Interviewer: The target is a hydrolase from an unclassified Caudoviricetes virus, with this sequence: MRILFDLDDTVAHFRRRFDALRAERYPLLTSIVLEDYASFNLWQGRTPEEVAAIDALMNHTGFYRDLEPYEGAVDAVHEVQSMGHEVFFLSAPWVTNPTGASDKYAWVEEHFGLDLAKKLILSRDKTIVAGDVLFDDKHPIPNKHLATWEQVFVDAPYNRDQPGYRIHDWTSDEWKTVLSEIEEDRKEDAERTELLETMGTLPW

The starting binder is a nanobody: EVQLVESGGGVVQPGGSLRLSCVASRIILSESITAWYRQTPGNQRDWLATISRRGALTYADSVKGRFTVSRDNAKNTVYLQMNSLRPEDTALYYCRDEFYGYWGQGTLVTVSS

A model of the two together, with the target as the first chain:
Amino acid sequence: MRILFDLDDTVAHFRRRFDALRAERYPLLTSIVLEDYASFNLWQGRTPEEVAAIDALMNHTGFYRDLEPYEGAVDAVHEVQSMGHEVFFLSAPWVTNPTGASDKYAWVEEHFGLDLAKKLILSRDKTIVAGDVLFDDKHPIPNKHLATWEQVFVDAPYNRDQPGYRIHDWTSDEWKTVLSEIEEDRKEDAERTELLETMGTLPW
Amino acid sequence: EVQLVESGGGVVQPGGSLRLSCVASRIILSESITAWYRQTPGNQRDWLATISRRGALTYADSVKGRFTVSRDNAKNTVYLQMNSLRPEDTALYYCRDEFYGYWGQGTLVTVSS
Repeated sequence: MRILFDLDDTVAHFRRRFDALRAERYPLLTSIVLEDYASFNLWQGRTPEEVAAIDALMNHTGFYRDLEPYEGAVDAVHEVQSMGHEVFFLSAPWVTNPTGASDKYAWVEEHFGLDLAKKLILSRDKTIVAGDVLFDDKHPIPNKHLATWEQVFVDAPYNRDQPGYRIHDWTSDEWKTVLSEIEEDRKEDAERTELLETMGTLPW
Repeated sequence: EVQLVESGGGVVQPGGSLRLSCVASRIILSESITAWYRQTPGNQRDWLATISRRGALTYADSVKGRFTVSRDNAKNTVYLQMNSLRPEDTALYYCRDEFYGYWGQGTLVTVSS
């Protein structure tokens, strides 16, 4: 299968980096700490001062370069590849960050190597990328009904109530089980479709 | 309507065991994904274990080796066998149908010395 991996808060600690940079640059704006934030939209319900600080943090040169990988994520991606799956990264860039795109390529190269850095796709519309599975924490994904991939949620407070496939970390066997279940479901669906097409050619 | 009902909670001494049940109505658990969660006051729900459609089992590191999930398809029931219980296992325990997004009401487990 073709497996697509989001970066921010899927394999890369976005919230951890945001909170660290906020503490350094805006130590008195503790109201914008993201650690337990239950909304994906960072700007929702914010004052103009908070909005300006969030924008400055998001536009910080090198922000995406300095993210820590999630525990077990690097090993999990390599293992997915070793199982014979085709691996890509798929990330929506923050377009106003002056180094955002180059930082994401450099980050993937540092943690996964050059060959996988060549597999990074930057798109604000993830539905235009063909694939079988997308690991992504984001909810909602705009136009998700147009996608060819199945989203597997990477568990987060803002997606926890959503139905569907889910993993809670990269250190358990969950991602293996979920990929196996999706792969078997697709095989069964293909066999059912072939049977129905054969039956449609039978005399009535 | 879909219902998930947890039972089997209670008070147990450290090192003891309990078996929780999750009985479903109007949904077939063997055709979906069932997970167990727990919640302590003031905290978010923590994932513990999952059983897939095909019966594959996964566990959070905090409970691996102590907790076991099983399913009885004839009774449309998923179980959580909890062994070697510790005071930190004291929580409200929930089952969830992950794929369709339904929660049970929870059952209380208290581990007290």

Where does it sit?

Designer: On target loops spanning Arg160 to Asp173, and the acidic helix that follows. The nanobody's CDR3 lies along the loops, while CDR2 faces the helix. Numbering is sequential along each chain, with no antibody scheme, so residues above 113 are always the target's. All structures and outcomes here are computed predictions, untested by experiment.

Interviewer: Taking that nanobody as the baseline, what about glutamine in place of Arg53, glycine in place of Ala56 and arginine in place of Glu98?

Designer: The combination is predicted to be very damaging, so the baseline stays. Originally, Arg53 forms a salt bridge with the target's Asp185, Ala56 rests on Thr177, and Glu98 makes a backbone hydrogen bond with Gly164. The new design cannot be placed reliably, and no single replacement can be blamed.

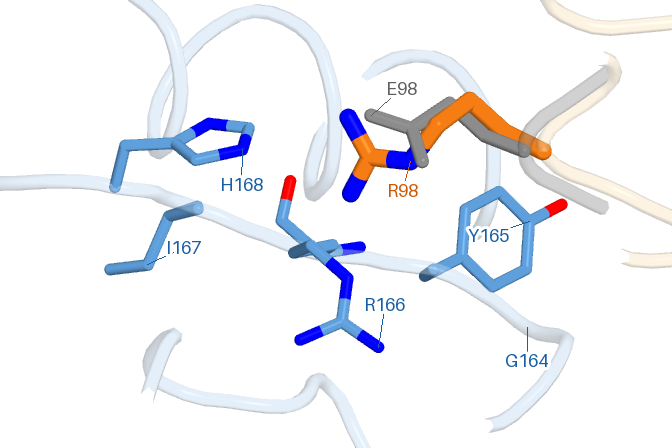
Arginine in place of Glu98, overlaid on the earlier pose near Gly164 to His168, with the old side chain gray, the new one orange and target residues blue. Throughout, dashed lines are the polar contacts of just the one model drawn; the text goes by what most predictions agree on, which may be fewer bonds.

Interviewer: And asparagine in place of Gly101, in CDR3?

Designer: Predicted affinity rises, making this the baseline. Glycine only grazes the target's Pro163, whereas asparagine lies against Asp161 and Pro163 and hydrogen-bonds to the Asp161 backbone. That added grip seems to outweigh the loss of hydrogen bonds from Arg96 to Gln162 and from Glu98 to Gly164.

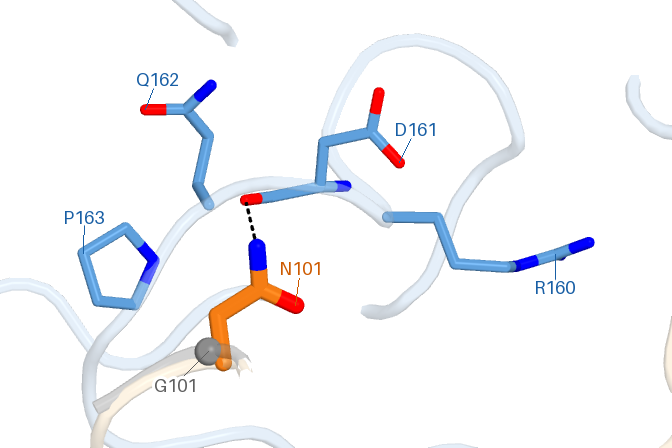
Asparagine in place of Gly101, beside target residues Arg160 to Pro163.

Interviewer: What about arginine in place of Ser52, glutamate in place of Thr58 and tyrosine in place of Phe99?

Designer: That design scores far below the baseline and is dropped. Beforehand, Ser52 hydrogen-bonds to the target's Glu181, Thr58 touches Asp173 and Glu174, and Phe99 covers Gly164 and Tyr165. Afterwards there is no dependable pose. Crowding at 52 or charge repulsion at 58 is plausible, but unproven.

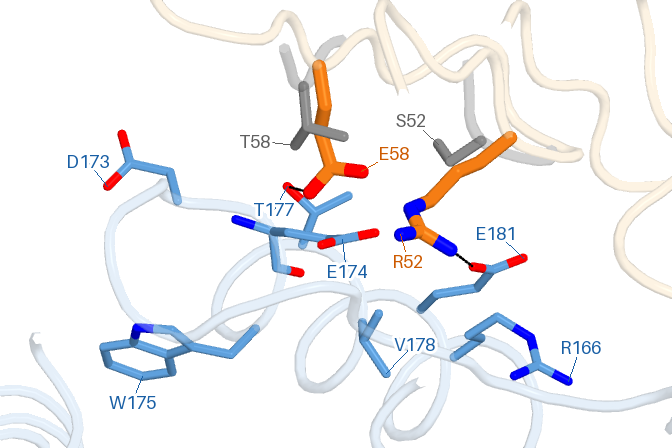
Arginine in place of Ser52 and glutamate in place of Thr58, near Asp173, Glu174, Thr177 and Glu181.

Interviewer: Suppose arginine in place of Ser52 comes with asparagine in place of Glu98 and threonine in place of Asn101?

Designer: By the model, it is much less likely to bind, and the baseline stands. It removes the side chains meeting the target's Glu181, Arg166 and Asp161, and again yields no trustworthy pose. Arg52 is common to both designs, which makes it suspect without isolating it.

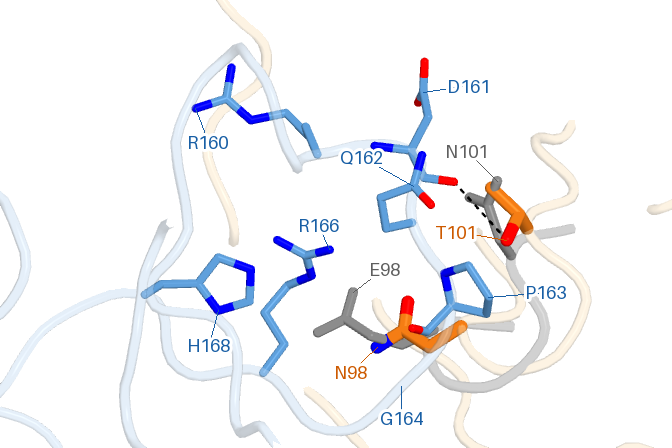
Threonine in place of Asn101 and asparagine in place of Glu98, near Asp161, Pro163 and Arg166.

Interviewer: How about glutamine in place of Glu98, alone?

Designer: This is predicted to be advantageous and is carried forward. Glu98 leans on the target's Arg166 but also sits near the negative Glu174. Glutamine keeps the shape and the Arg166 contact without the charge, probably relieving repulsion. The framework's Gln44 also gains contact with the target's Asp36.

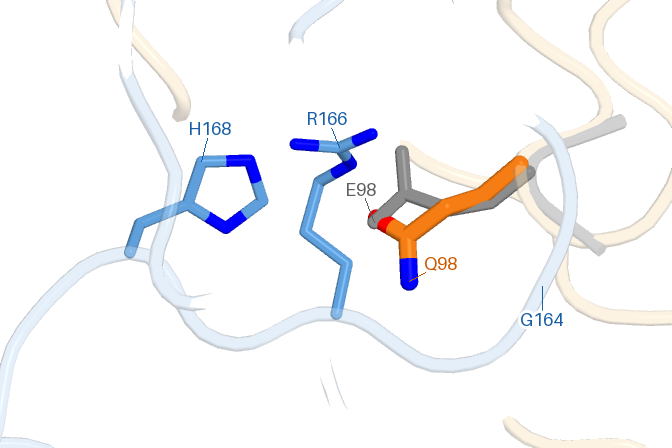
Glutamine in place of Glu98, with Gly164, Arg166 and His168.

Interviewer: What happens with asparagine in place of Thr58, tyrosine in place of Phe99 and lysine in place of Tyr100?

Designer: It is a better predicted binder, and all three enter the baseline. Where threonine simply touches the target, Asn58 hydrogen-bonds to Thr177 and the backbone of Ser172 and Asp173. Tyr99 keeps phenylalanine's contacts, and position 100 only brushes Pro163 either way. The clearest change is at 58, though the credit cannot be divided.

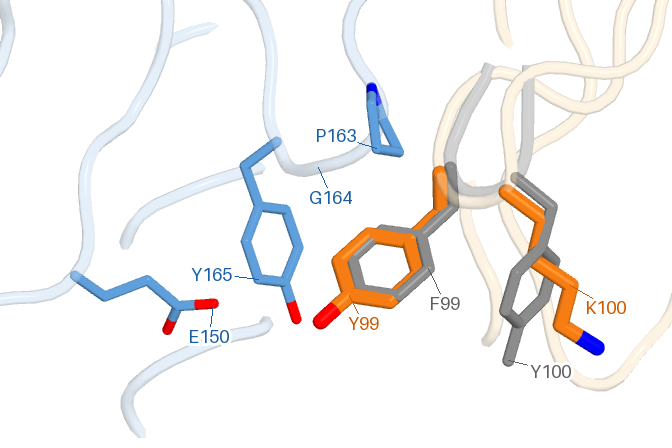
Tyrosine in place of Phe99 and lysine in place of Tyr100, near Glu150 and Pro163 to Tyr165.

Interviewer: And histidine in place of Asn58?

Designer: Predicted affinity falls sharply, so asparagine stays. Histidine still hydrogen-bonds to the target's Thr177, but loses the bonds to the Ser172 and Asp173 backbone. Its ring may fit poorly here: the nanobody's Tyr37, Trp47 and Ser52 all lose some packing, and new hydrogen bonds elsewhere apparently cannot compensate.

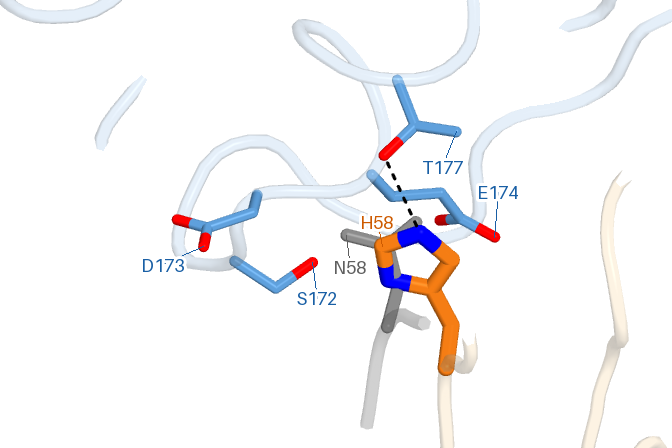
Histidine in place of Asn58, with Ser172, Asp173, Glu174 and Thr177.

Interviewer: What does glutamate in place of Arg96 do?

Designer: The design scores well below the baseline and is set aside. Arg96 lies near the target's Arg166, so reversing its charge might look attractive. But arginine donates a hydrogen bond to the Arg160 backbone, which the shorter, negative glutamate cannot, and Glu96 makes no lasting contact. That bond seems to matter more than the nearby like charge.

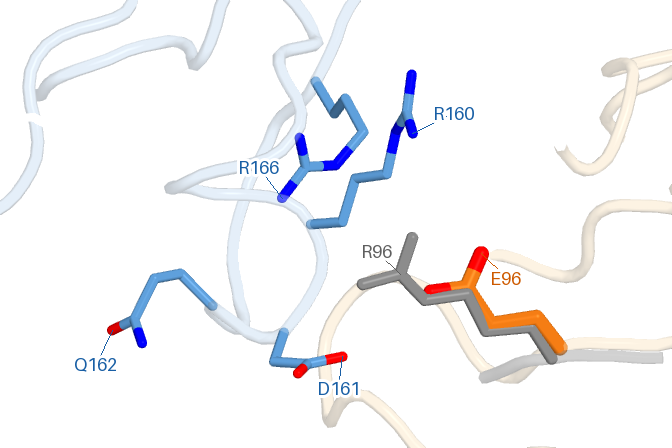
Glutamate in place of Arg96, near Arg160, Asp161, Gln162 and Arg166.

Interviewer: And glycine in place of Ser52, in CDR2?

Designer: That is a poorer predicted binder, so serine remains. Without the hydroxyl, the hydrogen bond to the target's Glu181 disappears and little contact is left. Arg53 trades Glu188 for Glu181 and reaches Tyr165, but this rearrangement does not appear to cover the loss.

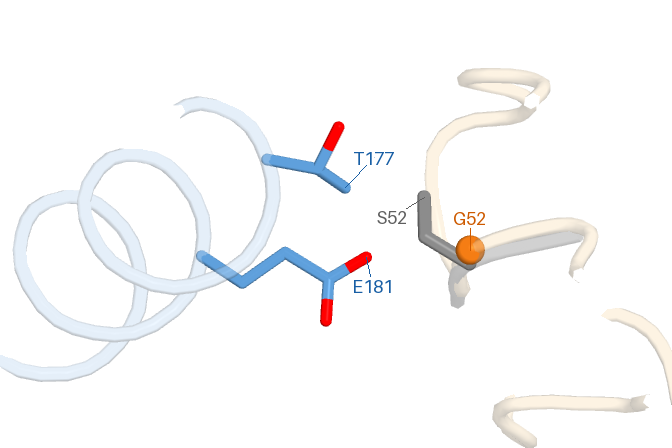
Glycine in place of Ser52, beside Thr177 and Glu181.

Interviewer: What about glutamate in place of Asn58, asparagine in place of Gln98 and lysine in place of Tyr99?

Designer: Together they are predicted to be strongly damaging, and none is kept. Glu58 loses the bond to the target's Ser172 and brings negative charge beside Asp173. Asn98 exchanges Arg166 contact for a backbone bond with Gly164. Lys99 gains a salt bridge with Asp185 but gives up packing on Gly164 and Tyr165. Any of these could contribute.

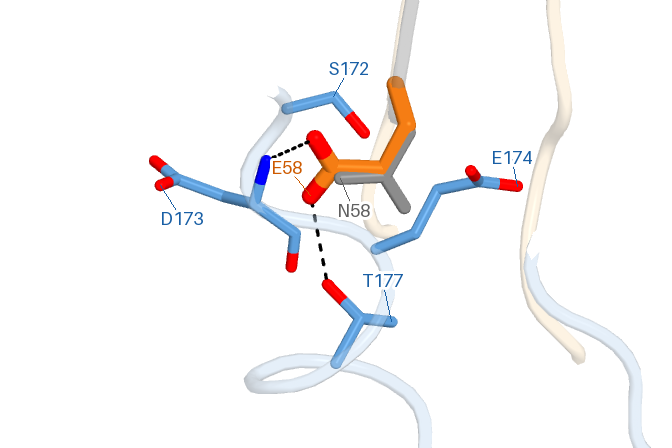
Glutamate in place of Asn58, among Ser172, Asp173, Glu174 and Thr177.

Interviewer: How does a design fare with methionine in place of Ala56, glutamate in place of Arg96 and isoleucine in place of Tyr99?

Designer: It scores below the baseline, which is retained. Met56 extends beyond the target's Thr177 to Ser180 and Glu181, and Ile99 preserves tyrosine's contacts, but Glu96 again loses hold. The drop is smaller than with Glu96 alone, so the other replacements may partly compensate, perhaps helped by Gln98's new bonds to the Gly164 and Arg166 backbone.

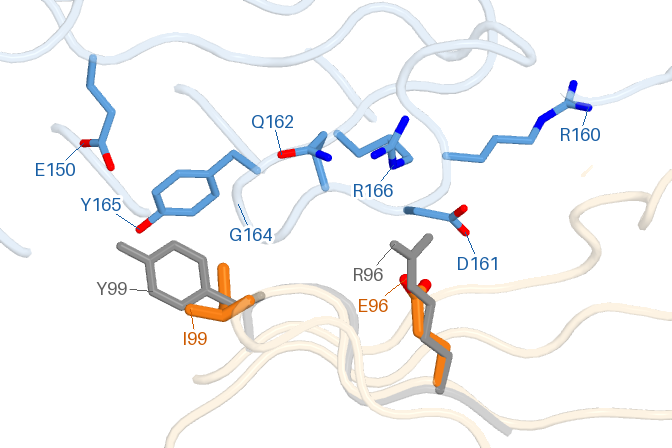
Isoleucine in place of Tyr99 and glutamate in place of Arg96, near Arg160, Gly164, Tyr165 and Arg166.

Interviewer: And lysine in place of Asn101?

Designer: The model makes binding far less likely, so Asn101 stays. Lysine still touches the target's Asp161 and Pro163, but forms no salt bridge and loses the hydrogen bond to the Asp161 backbone. Tyr99's backbone bond with Gly164 also goes, suggesting that the short amide helps seat CDR3.

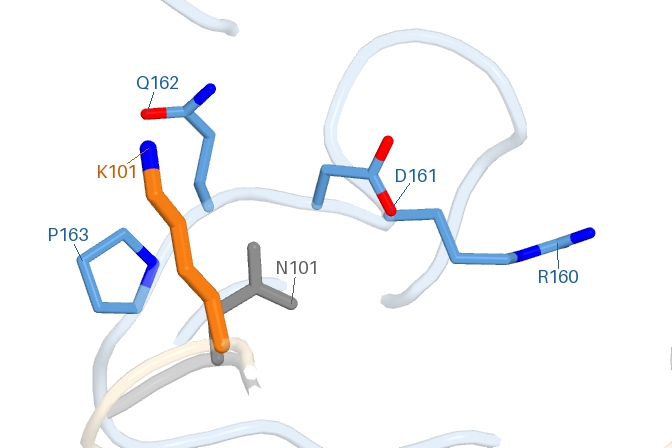
Lysine in place of Asn101, along Arg160 to Pro163.

Interviewer: What about histidine in place of Arg54?

Designer: Predicted affinity falls, and arginine is kept. Arg54 forms salt bridges with Glu181, Asp185 and Glu188 on the target's helix. Histidine hydrogen-bonds to Glu181 and still touches Glu184, but the bridges vanish, probably because it is shorter and mostly uncharged.

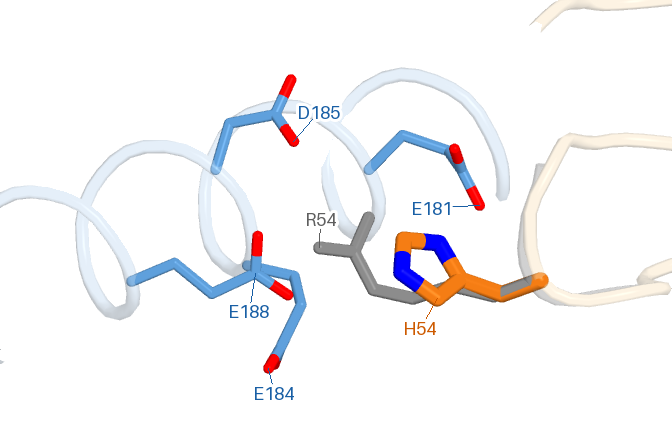
Histidine in place of Arg54, facing Glu181, Glu184, Asp185 and Glu188.

Interviewer: And glutamate in place of Asn58, by itself?

Designer: It is a much poorer predicted binder, leaving the baseline unchanged. Hydrogen bonds to the target's Thr177 and Asp173 backbone survive, but the Ser172 bond is lost and a negative charge sits beside Asp173. Histidine also loses that Ser172 bond, so fit probably matters along with charge.

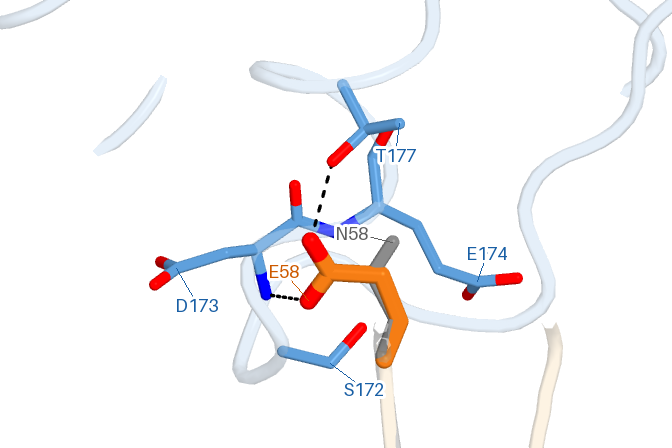
Glutamate in place of Asn58, next to Ser172, Asp173, Glu174 and Thr177.

Interviewer: What about isoleucine in place of Arg53, lysine in place of Arg54 and threonine in place of Arg96?

Designer: This scores far below the baseline and is not adopted. Ile53 loses the salt bridges with the target's Asp185 and Glu188, Lys54 keeps only its bridge with Glu188, and Thr96 no longer holds Arg160. Both CDR2 and CDR3 lose contacts, so their shares are unclear.

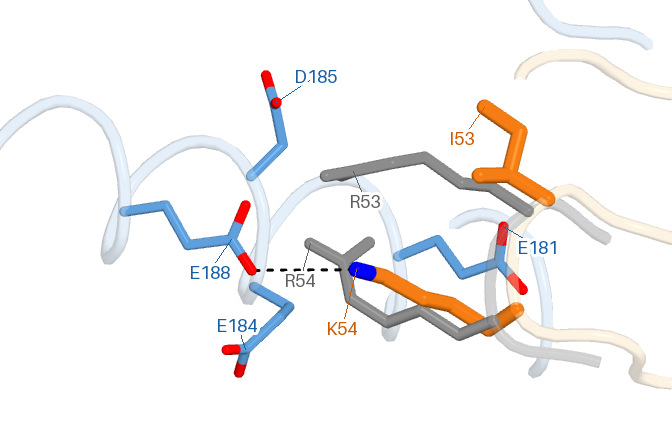
Lysine in place of Arg54 and isoleucine in place of Arg53, by Glu181, Glu184, Asp185 and Glu188.

Interviewer: Which design is best overall?

Designer: The one carrying Asn58, Gln98, Tyr99, Lys100 and Asn101. It scores far above the start, with a confidently predicted interface: EVQLVESGGGVVQPGGSLRLSCVASRIILSESITAWYRQTPGNQRDWLATISRRGALNYADSVKGRFTVSRDNAKNTVYLQMNSLRPEDTALYYCRDQYKNYWGQGTLVTVSS

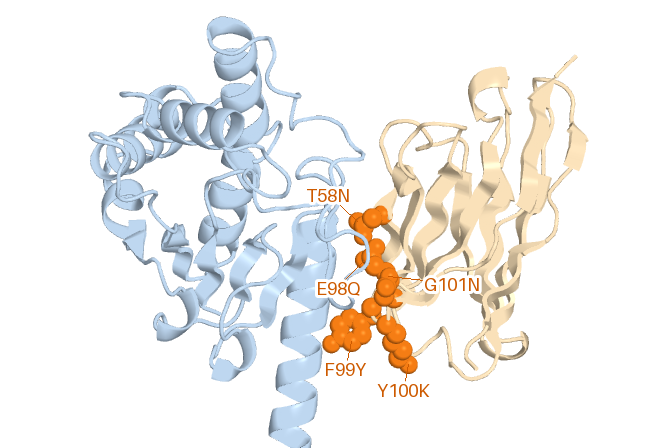
The final complex, with the target pale blue, the binder pale orange and side chains that differ from the start as orange spheres.

Interviewer: So what does this target want from a binder?

Designer: Against its acidic helix, the predictions favor long, positive side chains, the nanobody's Arg53 and Arg54, with a small hydroxyl at 52 for Glu181. Along its loops, they favor hydrogen bonds to the target's backbone: Asn58 to Ser172 and Asp173, Arg96 to Arg160, and Asn101 to Asp161. Neutral glutamine suits 98. Tyr99 covers Gly164 and Tyr165, while framework Tyr37 and Trp47 pack around His168, though none of these is tested alone.

The predictions argue against negative charge at 58, 96 or 98, histidine at 54 or 58, glycine at 52 and lysine at 101. Even beside an acidic target residue, they can prefer a well-fitting amide to a positive charge.